# Fitting a minibinder to the PhiRv1 phage protein

The starting design is a 93-residue minibinder that lays two helices against a largely helical site on its target, the PhiRv1 phage protein from Mycobacteriaceae.

Target sequence: MPVLSHEARHHRARVAALSRDRGSDDPELTQAQDDLRNAMLRERAKKIVDDWAPLTDQQRQDIAAILLTGSSRGSGDAA

Starting binder: SEYEKKLKRAAKAAKKVMKEQRKEFIKLLKRYRKKIEKSNEEIEKLDLGFEEKLKLMKLALALILEDLVGKIEKFNEYWAKKIARAVERAMNN

Predicted starting complex, target first:
């Protein structure tokens, strides 16, 4: 089974709940879908970066802060 | 002692170069964050469903990160040499 982060599971649940009561163009549903996608991309990026070696602890911290945060779409953030 | 003074100067020189190294590393990461963002923006324009866009975004992300890891390897080699040279200069003065 694929393992989702707590963040991805949270947003999947949000999408499911909103999908029951909302139209496809609803802004809250759209935001939840974007949040789910971004969380899944962050999980993928984290798995890829976790295989990188050798990196210093400082480099790993900087990678996490810049590439793996939840601050922008297209970043592979992990929470 | 004279040797102890040289070691302190060398440590200061190394720390200065390492601070510069970190600033340049952050610049490298920000450049690749922008590449990822641009790639995602282009994929979002496609007339595809959520799952197909996600699949394409994951593939593009892997390719961009594979390129970045190669850049990081060269980055680490370059800066290791720059630190060693700074230490040598401080020990010889």
């Amino acid at each position: 089974m694929p393992v989702l982060s707590h963040e991805a599971r949270h947003h999947r649940a949000r999408v499911a709940a909103l999908s029951r009561d909302r139209g496809s163009d609803d802004p809250e549903l759209t935001q939840a879908q974007d949040d789910l996608r971004n969380a899944m991309l962050r999980e993928r990026a984290k798995k890829i970066v976790d295989d990188w070696a050798p990196l210093t602890d400082q480099q790993r911290q900087d990678i996490a802060a810049i590439l793996l945060t939840g601050s922008s779409r297209g970043s592979g953030d992990a929470a | 002692s004279e040797y102890e003074k040289k070691l302190k100067r060398a440590a200061k020189a190394a720390k200065k170069v390492m601070k510069e190294q970190r600033k340049e590393f952050i610049k490298l990461l920000k450049r690749y964050r922008k590449k990822i963002e641009k790639s995602n923006e282009e994929i979002e324009k496609l007339d595809l469903g959520f799952e197909e866009k996600l699949k394409l975004m994951k593939l593009a992300l892997a390719l961009i990160l594979e390129d970045l890891v190669g850049k990081i390897e060269k980055f680490n080699e370059y800066w290791a040499k720059k630190i060693a040279r700074a230490v040598e200069r401080a020990m010889n003065n």

The binder's first helix rests along the target from Gln58 to Ile66. Its second runs from target Gln33 past Leu41 to Trp52 and reaches Gln59. Every structure and effect on binding here comes from computation, not experiment. Each variant is built on and compared with the reference, the best design so far.

## R33Y and K58V

Q: Binder Arg33 lies against target Ile66, and Lys58 grazes target Met40, Leu41 and Arg44. With R33Y and K58V, does predicted binding drop?

A: No, it holds about steady. Tyr33 adds target Leu67 and Gly70, and Val58 settles against Arg44. Contacts elsewhere come and go, perhaps cancelling out.

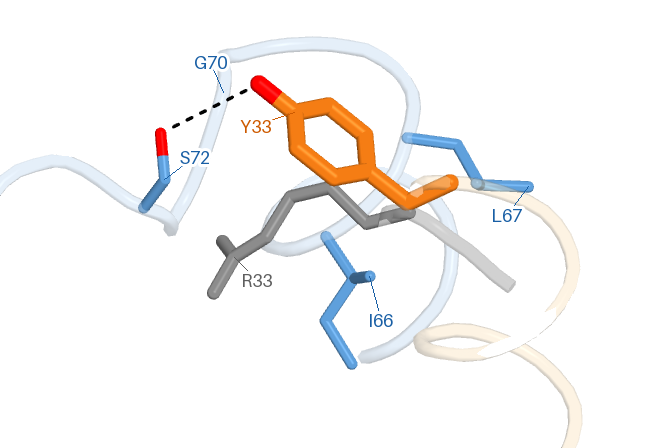
R33Y near target Ile66, Leu67 and Gly70, with the old side chain gray, the new one orange and target residues blue. These views use one predicted model apiece and draw its polar contacts as dashes; the text follows the consensus of the predictions, so the two can differ.

## K30I and V69Q

Q: Binder Lys30 skims target Ile66, and Val69 leans on target Trp52. How do K30I and V69Q alter the interaction?

A: The modelled interaction is enhanced, and this becomes the reference. Both new residues keep the old contacts, which leaves the gain unexplained.

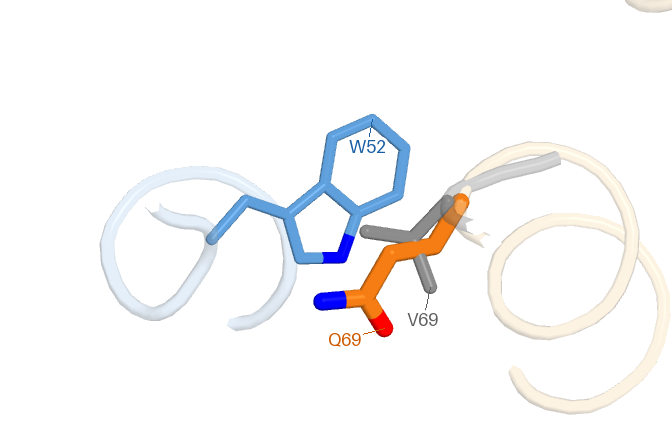
V69Q beside target Trp52.

## A62Y and L68W

Q: Binder Ala62 just reaches target Ile48, and Leu68 rests on target Trp52. Do A62Y and L68W enhance binding?

A: No, predicted binding falls sharply, and the binder cannot be placed reliably. Both substitutions add large rings, and either may crowd the interface.

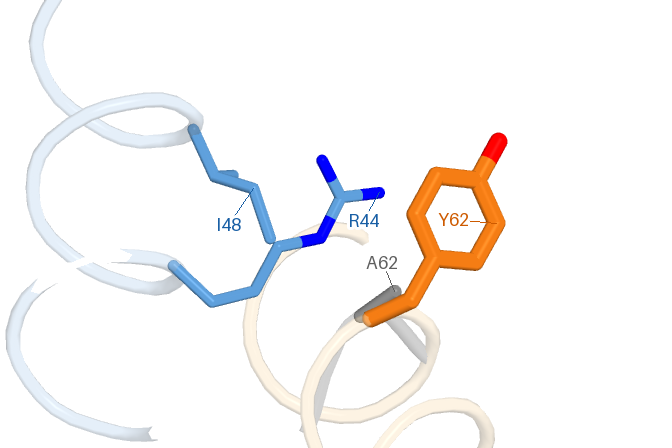
A62Y laid onto the earlier pose, near target Arg44 and Ile48.

## I30M and F50K

Q: Binder Ile30 brushes target Ile66, while Phe50 lies against target Leu36 and Arg37. Does the I30M, F50K variant outperform the reference?

A: No, they are predicted to perform alike. Met30 stays peripheral, and Lys50 hydrogen-bonds to target Gln33, possibly making up for the lost ring.

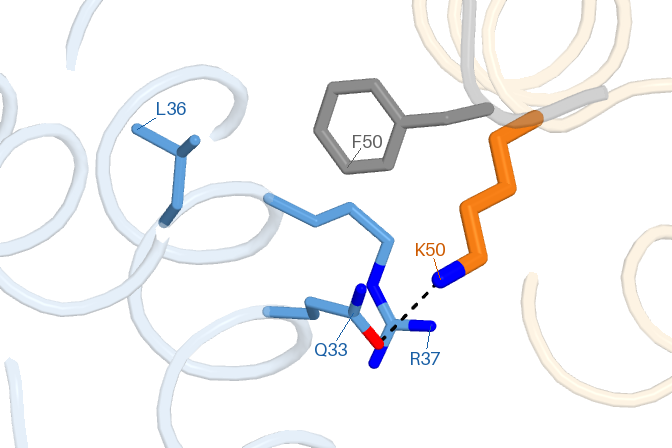
F50K near target Gln33, Leu36 and Arg37.

## L29F and L65K

Q: Binder Leu29 meets target Asp62, Ile63 and Ile66, and Leu65 meets target Ala45, Ile48 and Trp52. Would L29F and L65K compromise the hold?

A: Yes, severely in the prediction, which yields no dependable arrangement. Burying lysine's charge among nonpolar groups is probably costly, though the bulkier Phe29 may also contribute.

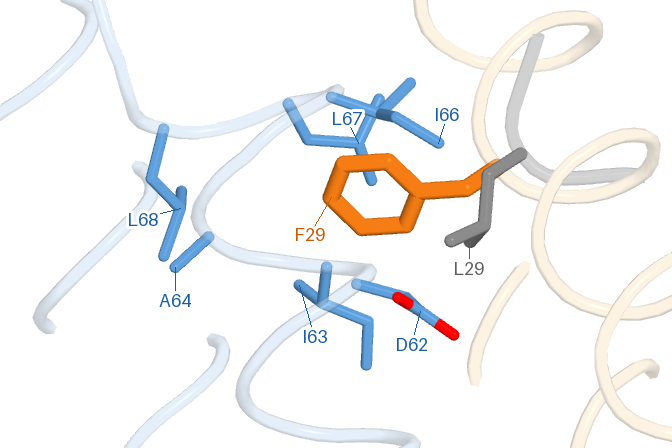
L29F laid onto the earlier pose, near target Asp62, Ile63, Ile66 and Leu67.

## M57E and I72Y

Q: Binder Met57 lies across target Arg37 and Leu41, and Ile72 touches target Trp52. What happens with M57E and I72Y?

A: Predicted binding is roughly unchanged. Glu57 keeps both neighbors. Tyr72 leaves Trp52 for target Leu55 and hydrogen-bonds to Gln59 and the Pro54 backbone. Binder Asn76 loses its own bond to Gln59, so this may be an even trade.

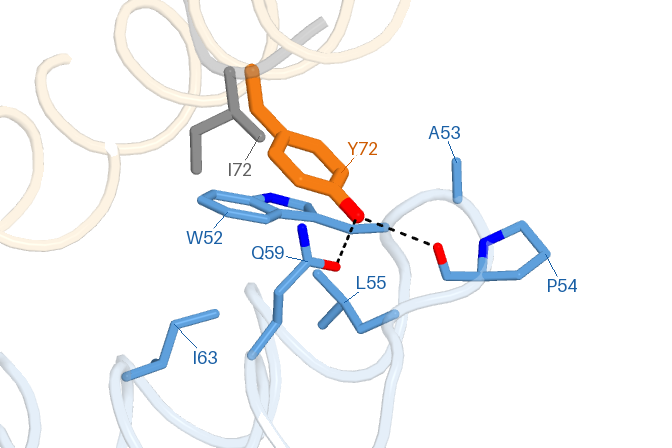
I72Y among target Trp52, Pro54, Leu55 and Gln59.

## M57K and K58L

Q: Binder Met57 contacts target Arg37 and Leu41, while Lys58 only skirts target Met40 and Leu41. With M57K and K58L, does binding drop?

A: No, it is predicted to climb, giving a new reference. Leu58 fits against target Met40, Leu41 and Arg44. Lys57 loses Leu41 and brings positive charge near target Arg37, whose salt bridge with binder Glu44 disappears. The leucine's nonpolar packing is the likelier benefit, although it is not tested alone.

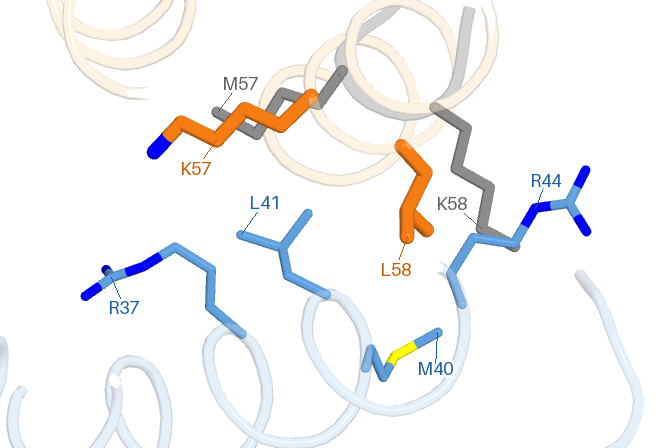
K58L and M57K facing target Arg37, Met40, Leu41 and Arg44.

## K55E, K57M and K82R

Q: Binder Lys57 sits against the like-charged target Arg37, while Lys55 and Lys82 have no steady target partner. How do K55E, K57M and K82R alter the interaction?

A: The computed interaction is enhanced, and all three carry forward. Met57 regains target Leu41, and binder Glu44 again pairs with Arg37. Relief of repulsion is a plausible reason, though Glu55 and Arg82, still without lasting contacts, could help indirectly.

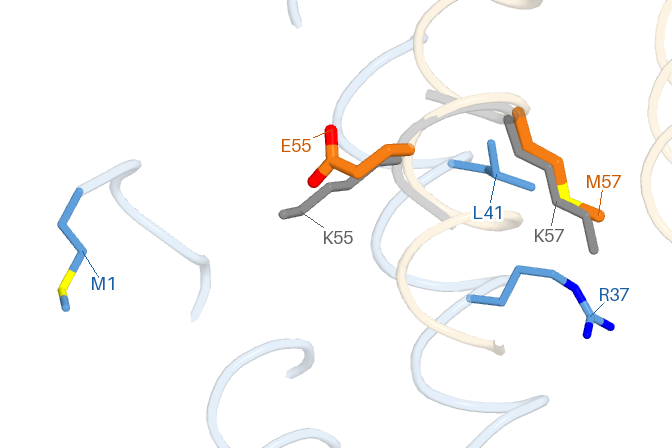
K57M and K55E with target Met1, Arg37 and Leu41.

## R33W and Q69E

Q: Binder Arg33 rests on target Ile66, and Gln69 on target Trp52. Do R33W and Q69E enhance binding?

A: No, expected binding is greatly reduced, and the binder's position becomes uncertain. Position 33 has accepted a tyrosine ring, so a charge beside Trp52 is a reasonable suspect, but tryptophan's extra bulk cannot be excluded.

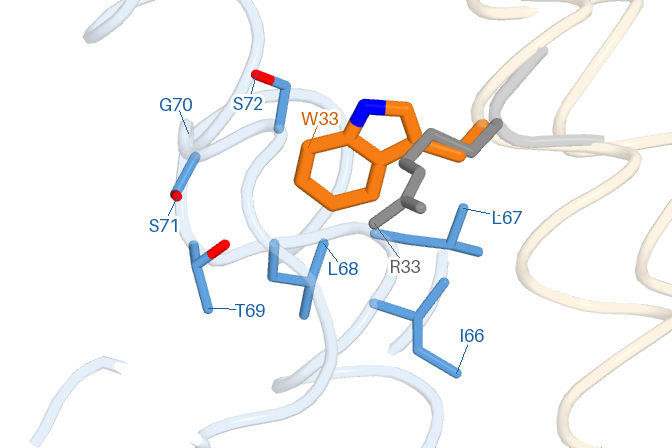
R33W laid onto the earlier pose, beside the target stretch from Ile66 to Ser72.

## L68Y and N76K

Q: Binder Leu68 touches target Trp52, and Asn76 hydrogen-bonds to target Gln59. Does the L68Y, N76K variant outperform the reference?

A: No, it is predicted to do far worse, with no trustworthy placement. This is the second such result involving a ring at 68, suggesting limited room, though Lys76 may share the blame.

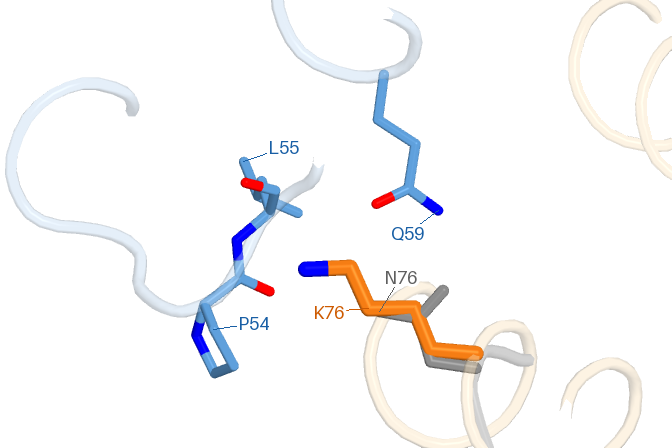
N76K laid onto the earlier pose, near target Pro54, Leu55 and Gln59.

## I26R, E37S and L54Y

Q: Binder Ile26 meets target Asp62 and Ile66, Leu54 meets target Arg37 and Met40, and Glu37 has no steady partner. Would I26R, E37S and L54Y compromise the hold?

A: Yes, the modelled hold weakens. Arg26 gains a salt bridge to target Asp62, Ser37 grazes Ala78, and Tyr54 adds Leu41. However, binder Leu58 loses target Met40 and binder Phe50 shifts from Leu36 to Arg37, so the tyrosine may be displacing its neighbors.

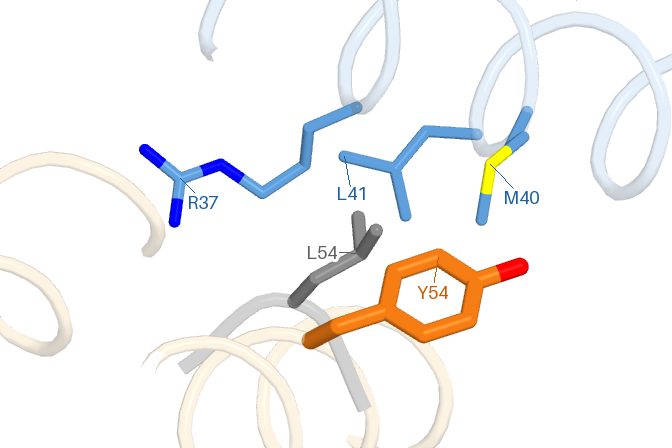
L54Y against target Arg37, Met40 and Leu41.

## I36L and L68M

Q: Binder Ile36 lightly touches target Leu67, and Leu68 lies on target Trp52. What happens with I36L and L68M?

A: Very little, by the prediction. Leu36 remains marginal, while Met68 keeps Trp52 and adds target Leu67. A flexible nonpolar chain seems to fit where rings may not.

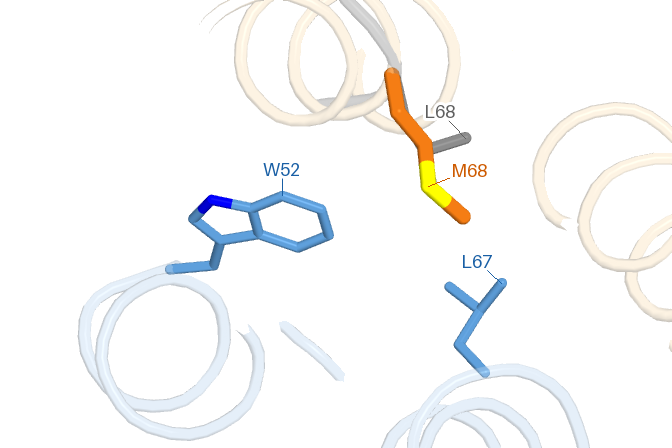
L68M with target Trp52 and Leu67.

## E44D and F50K

Q: Binder Glu44 forms a salt bridge with target Arg37, and Phe50 now contacts target Gln33 and Leu36. With E44D and F50K, does binding drop?

A: Yes, predicted binding drops. Asp44 keeps the bridge and Lys50 bonds to target Gln33, but binder Leu54 loses Arg37 and Leu58 loses Met40. Since F50K was tolerated earlier, the shorter acid may be pulling this region out of line, although the reference has changed since then.

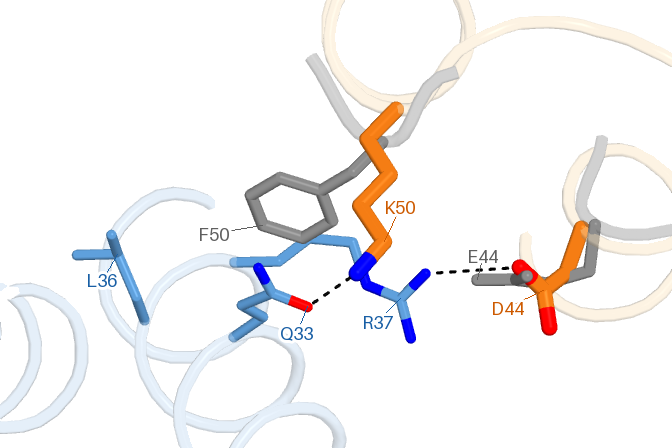
F50K and E44D near target Gln33, Leu36 and Arg37.

## R33S and M57L

Q: Binder Arg33 contacts target Ile66, and Met57 spans target Arg37 and Leu41. How do R33S and M57L alter the interaction?

A: They leave the computed interaction about the same. Ser33 only brushes target Ile66 and Leu67, and Leu57 keeps just Arg37. The surrendered contacts appear dispensable.

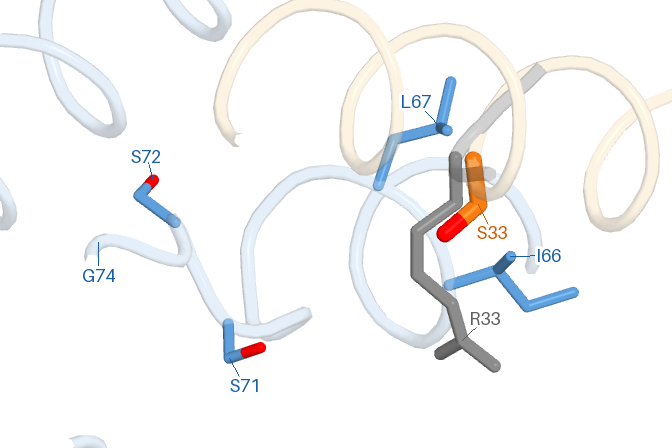
R33S near target Ile66, Leu67 and Ser71.

## R22H and L29V

Q: Binder Arg22 touches target Gln58 and pairs with Asp62, while Leu29 meets target Asp62, Ile63 and Ile66. Do R22H and L29V enhance binding?

A: No, predicted binding is essentially unaltered. His22 replaces the salt bridge with a hydrogen bond, and Val29 exchanges Asp62 for target Leu67. Each probably preserves enough of the original role.

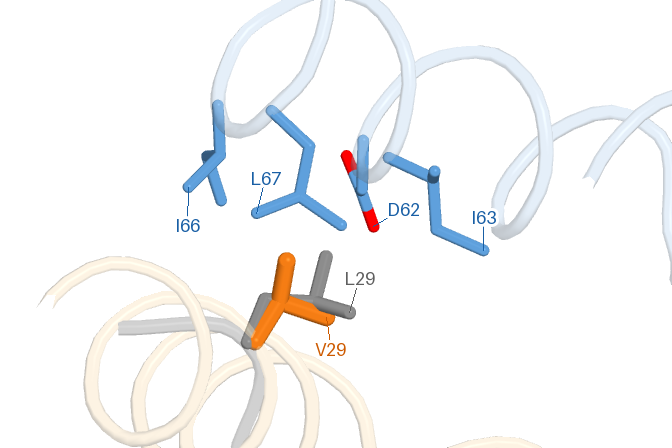
L29V facing target Asp62, Ile63, Ile66 and Leu67.

## I26V and L54W

Q: Binder Ile26 lies against target Asp62 and Ile66, and Leu54 against target Arg37 and Met40. Does the I26V, L54W variant outperform the reference?

A: No, it underperforms badly in the prediction. Val26 loses Asp62. Trp54 keeps both partners, but binder Leu58 loses target Met40, and binder Glu44 approaches the like-charged target Asp34. As with tyrosine, a ring at 54 may disturb the packing, though both variants also change position 26.

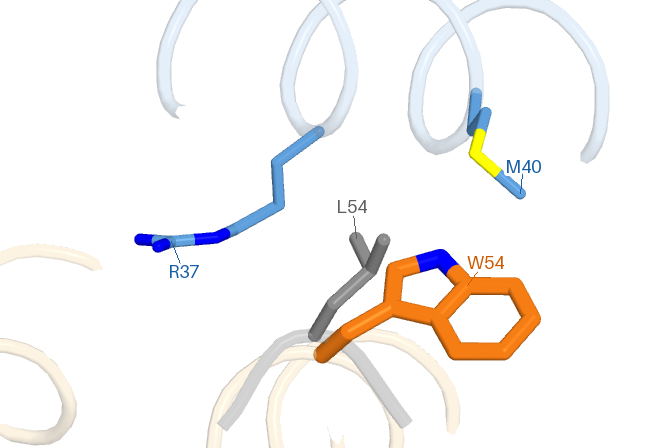
L54W against target Arg37 and Met40.

## R22W, R33L and F50A

Q: Binder Arg22 engages target Gln58 and Asp62, Arg33 touches Ile66, and Phe50 covers Gln33 and Leu36. Would R22W, R33L and F50A compromise the hold?

A: Yes, the predicted loss is large, and no reliable complex emerges. Position 33 has tolerated both serine and tyrosine, so losing the partner for target Asp62 or truncating Phe50 seems the likelier cause.

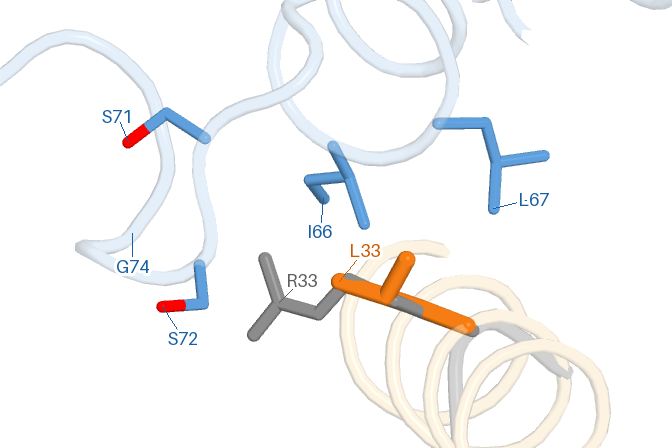
R33L laid onto the earlier pose, near target Ile66, Leu67 and Ser71.

## V17I and F75L

Q: Binder Val17 makes no steady target contact, and Phe75 grazes target Gln59. What happens with V17I and F75L?

A: Modelled binding hardly moves. Neither new residue holds a lasting contact, consistent with both lying outside the main interface.

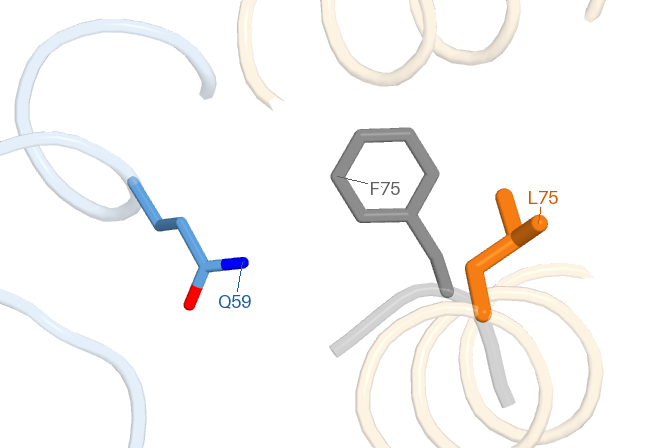
F75L near target Gln59.

## L29I and I30Q

Q: Binder Leu29 contacts target Asp62, Ile63 and Ile66, and Ile30 skims Ile66. With L29I and I30Q, does binding drop?

A: No, it is expected to hold about steady. Like valine, Ile29 trades Asp62 for target Leu67, while Gln30 rests on Ile66. Position 29 seems content with any of these branched nonpolar chains.

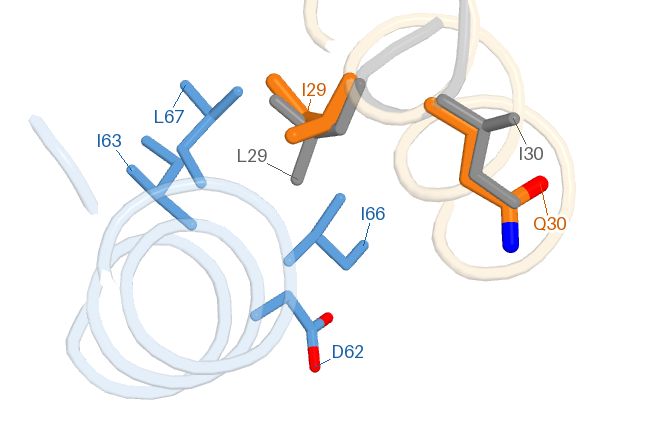
L29I and I30Q by target Asp62, Ile63, Ile66 and Leu67.

## What this target wants

The best design carries K30I, K55E, K58L, V69Q and K82R, with Met57 restored. It is predicted to bind far better than the start, through a confidently modelled interface.

Final binder: SEYEKKLKRAAKAAKKVMKEQRKEFIKLLIRYRKKIEKSNEEIEKLDLGFEEKLELMLLALALILEDLQGKIEKFNEYWAKRIARAVERAMNN

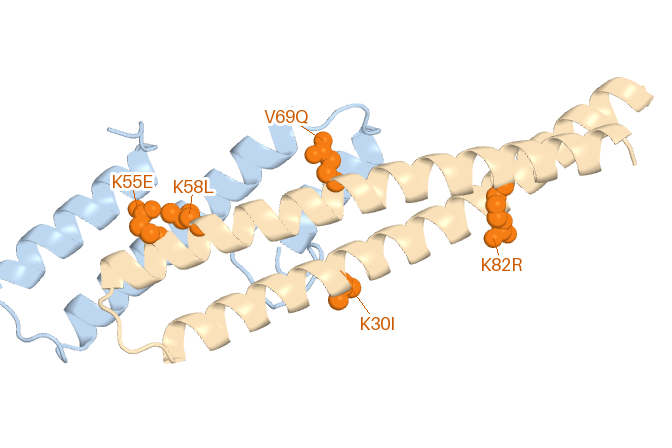
The final complex, with the target pale blue, the binder pale orange and side chains that differ from the start as orange spheres.

The predictions favor a nonpolar strip of moderate bulk. Binder Leu54, Met57, Leu58 and Leu61 cover the target from Arg37 to Ala45, while Leu65, Leu68, neutral Gln69 and Ile72 gather around target Trp52. On the first helix, binder Phe25, Ile26 and a branched residue at 29 cover target Ile63 and Ile66, with Phe50 on the second helix meeting target Leu36.

Polar partners frame this strip: binder Arg22 or histidine for target Asp62, Glu44 for target Arg37, and Asn76 for target Gln59. Binder positions 30 and 33 allow some variety.

The predictions argue against large rings at binder 54, 62 and 68, charges at 65 and 69, and positive charge beside target Arg37. These cautions are inferred from combined substitutions. Extra contacts alone do not reliably improve predicted binding, particularly when neighboring side chains lose theirs.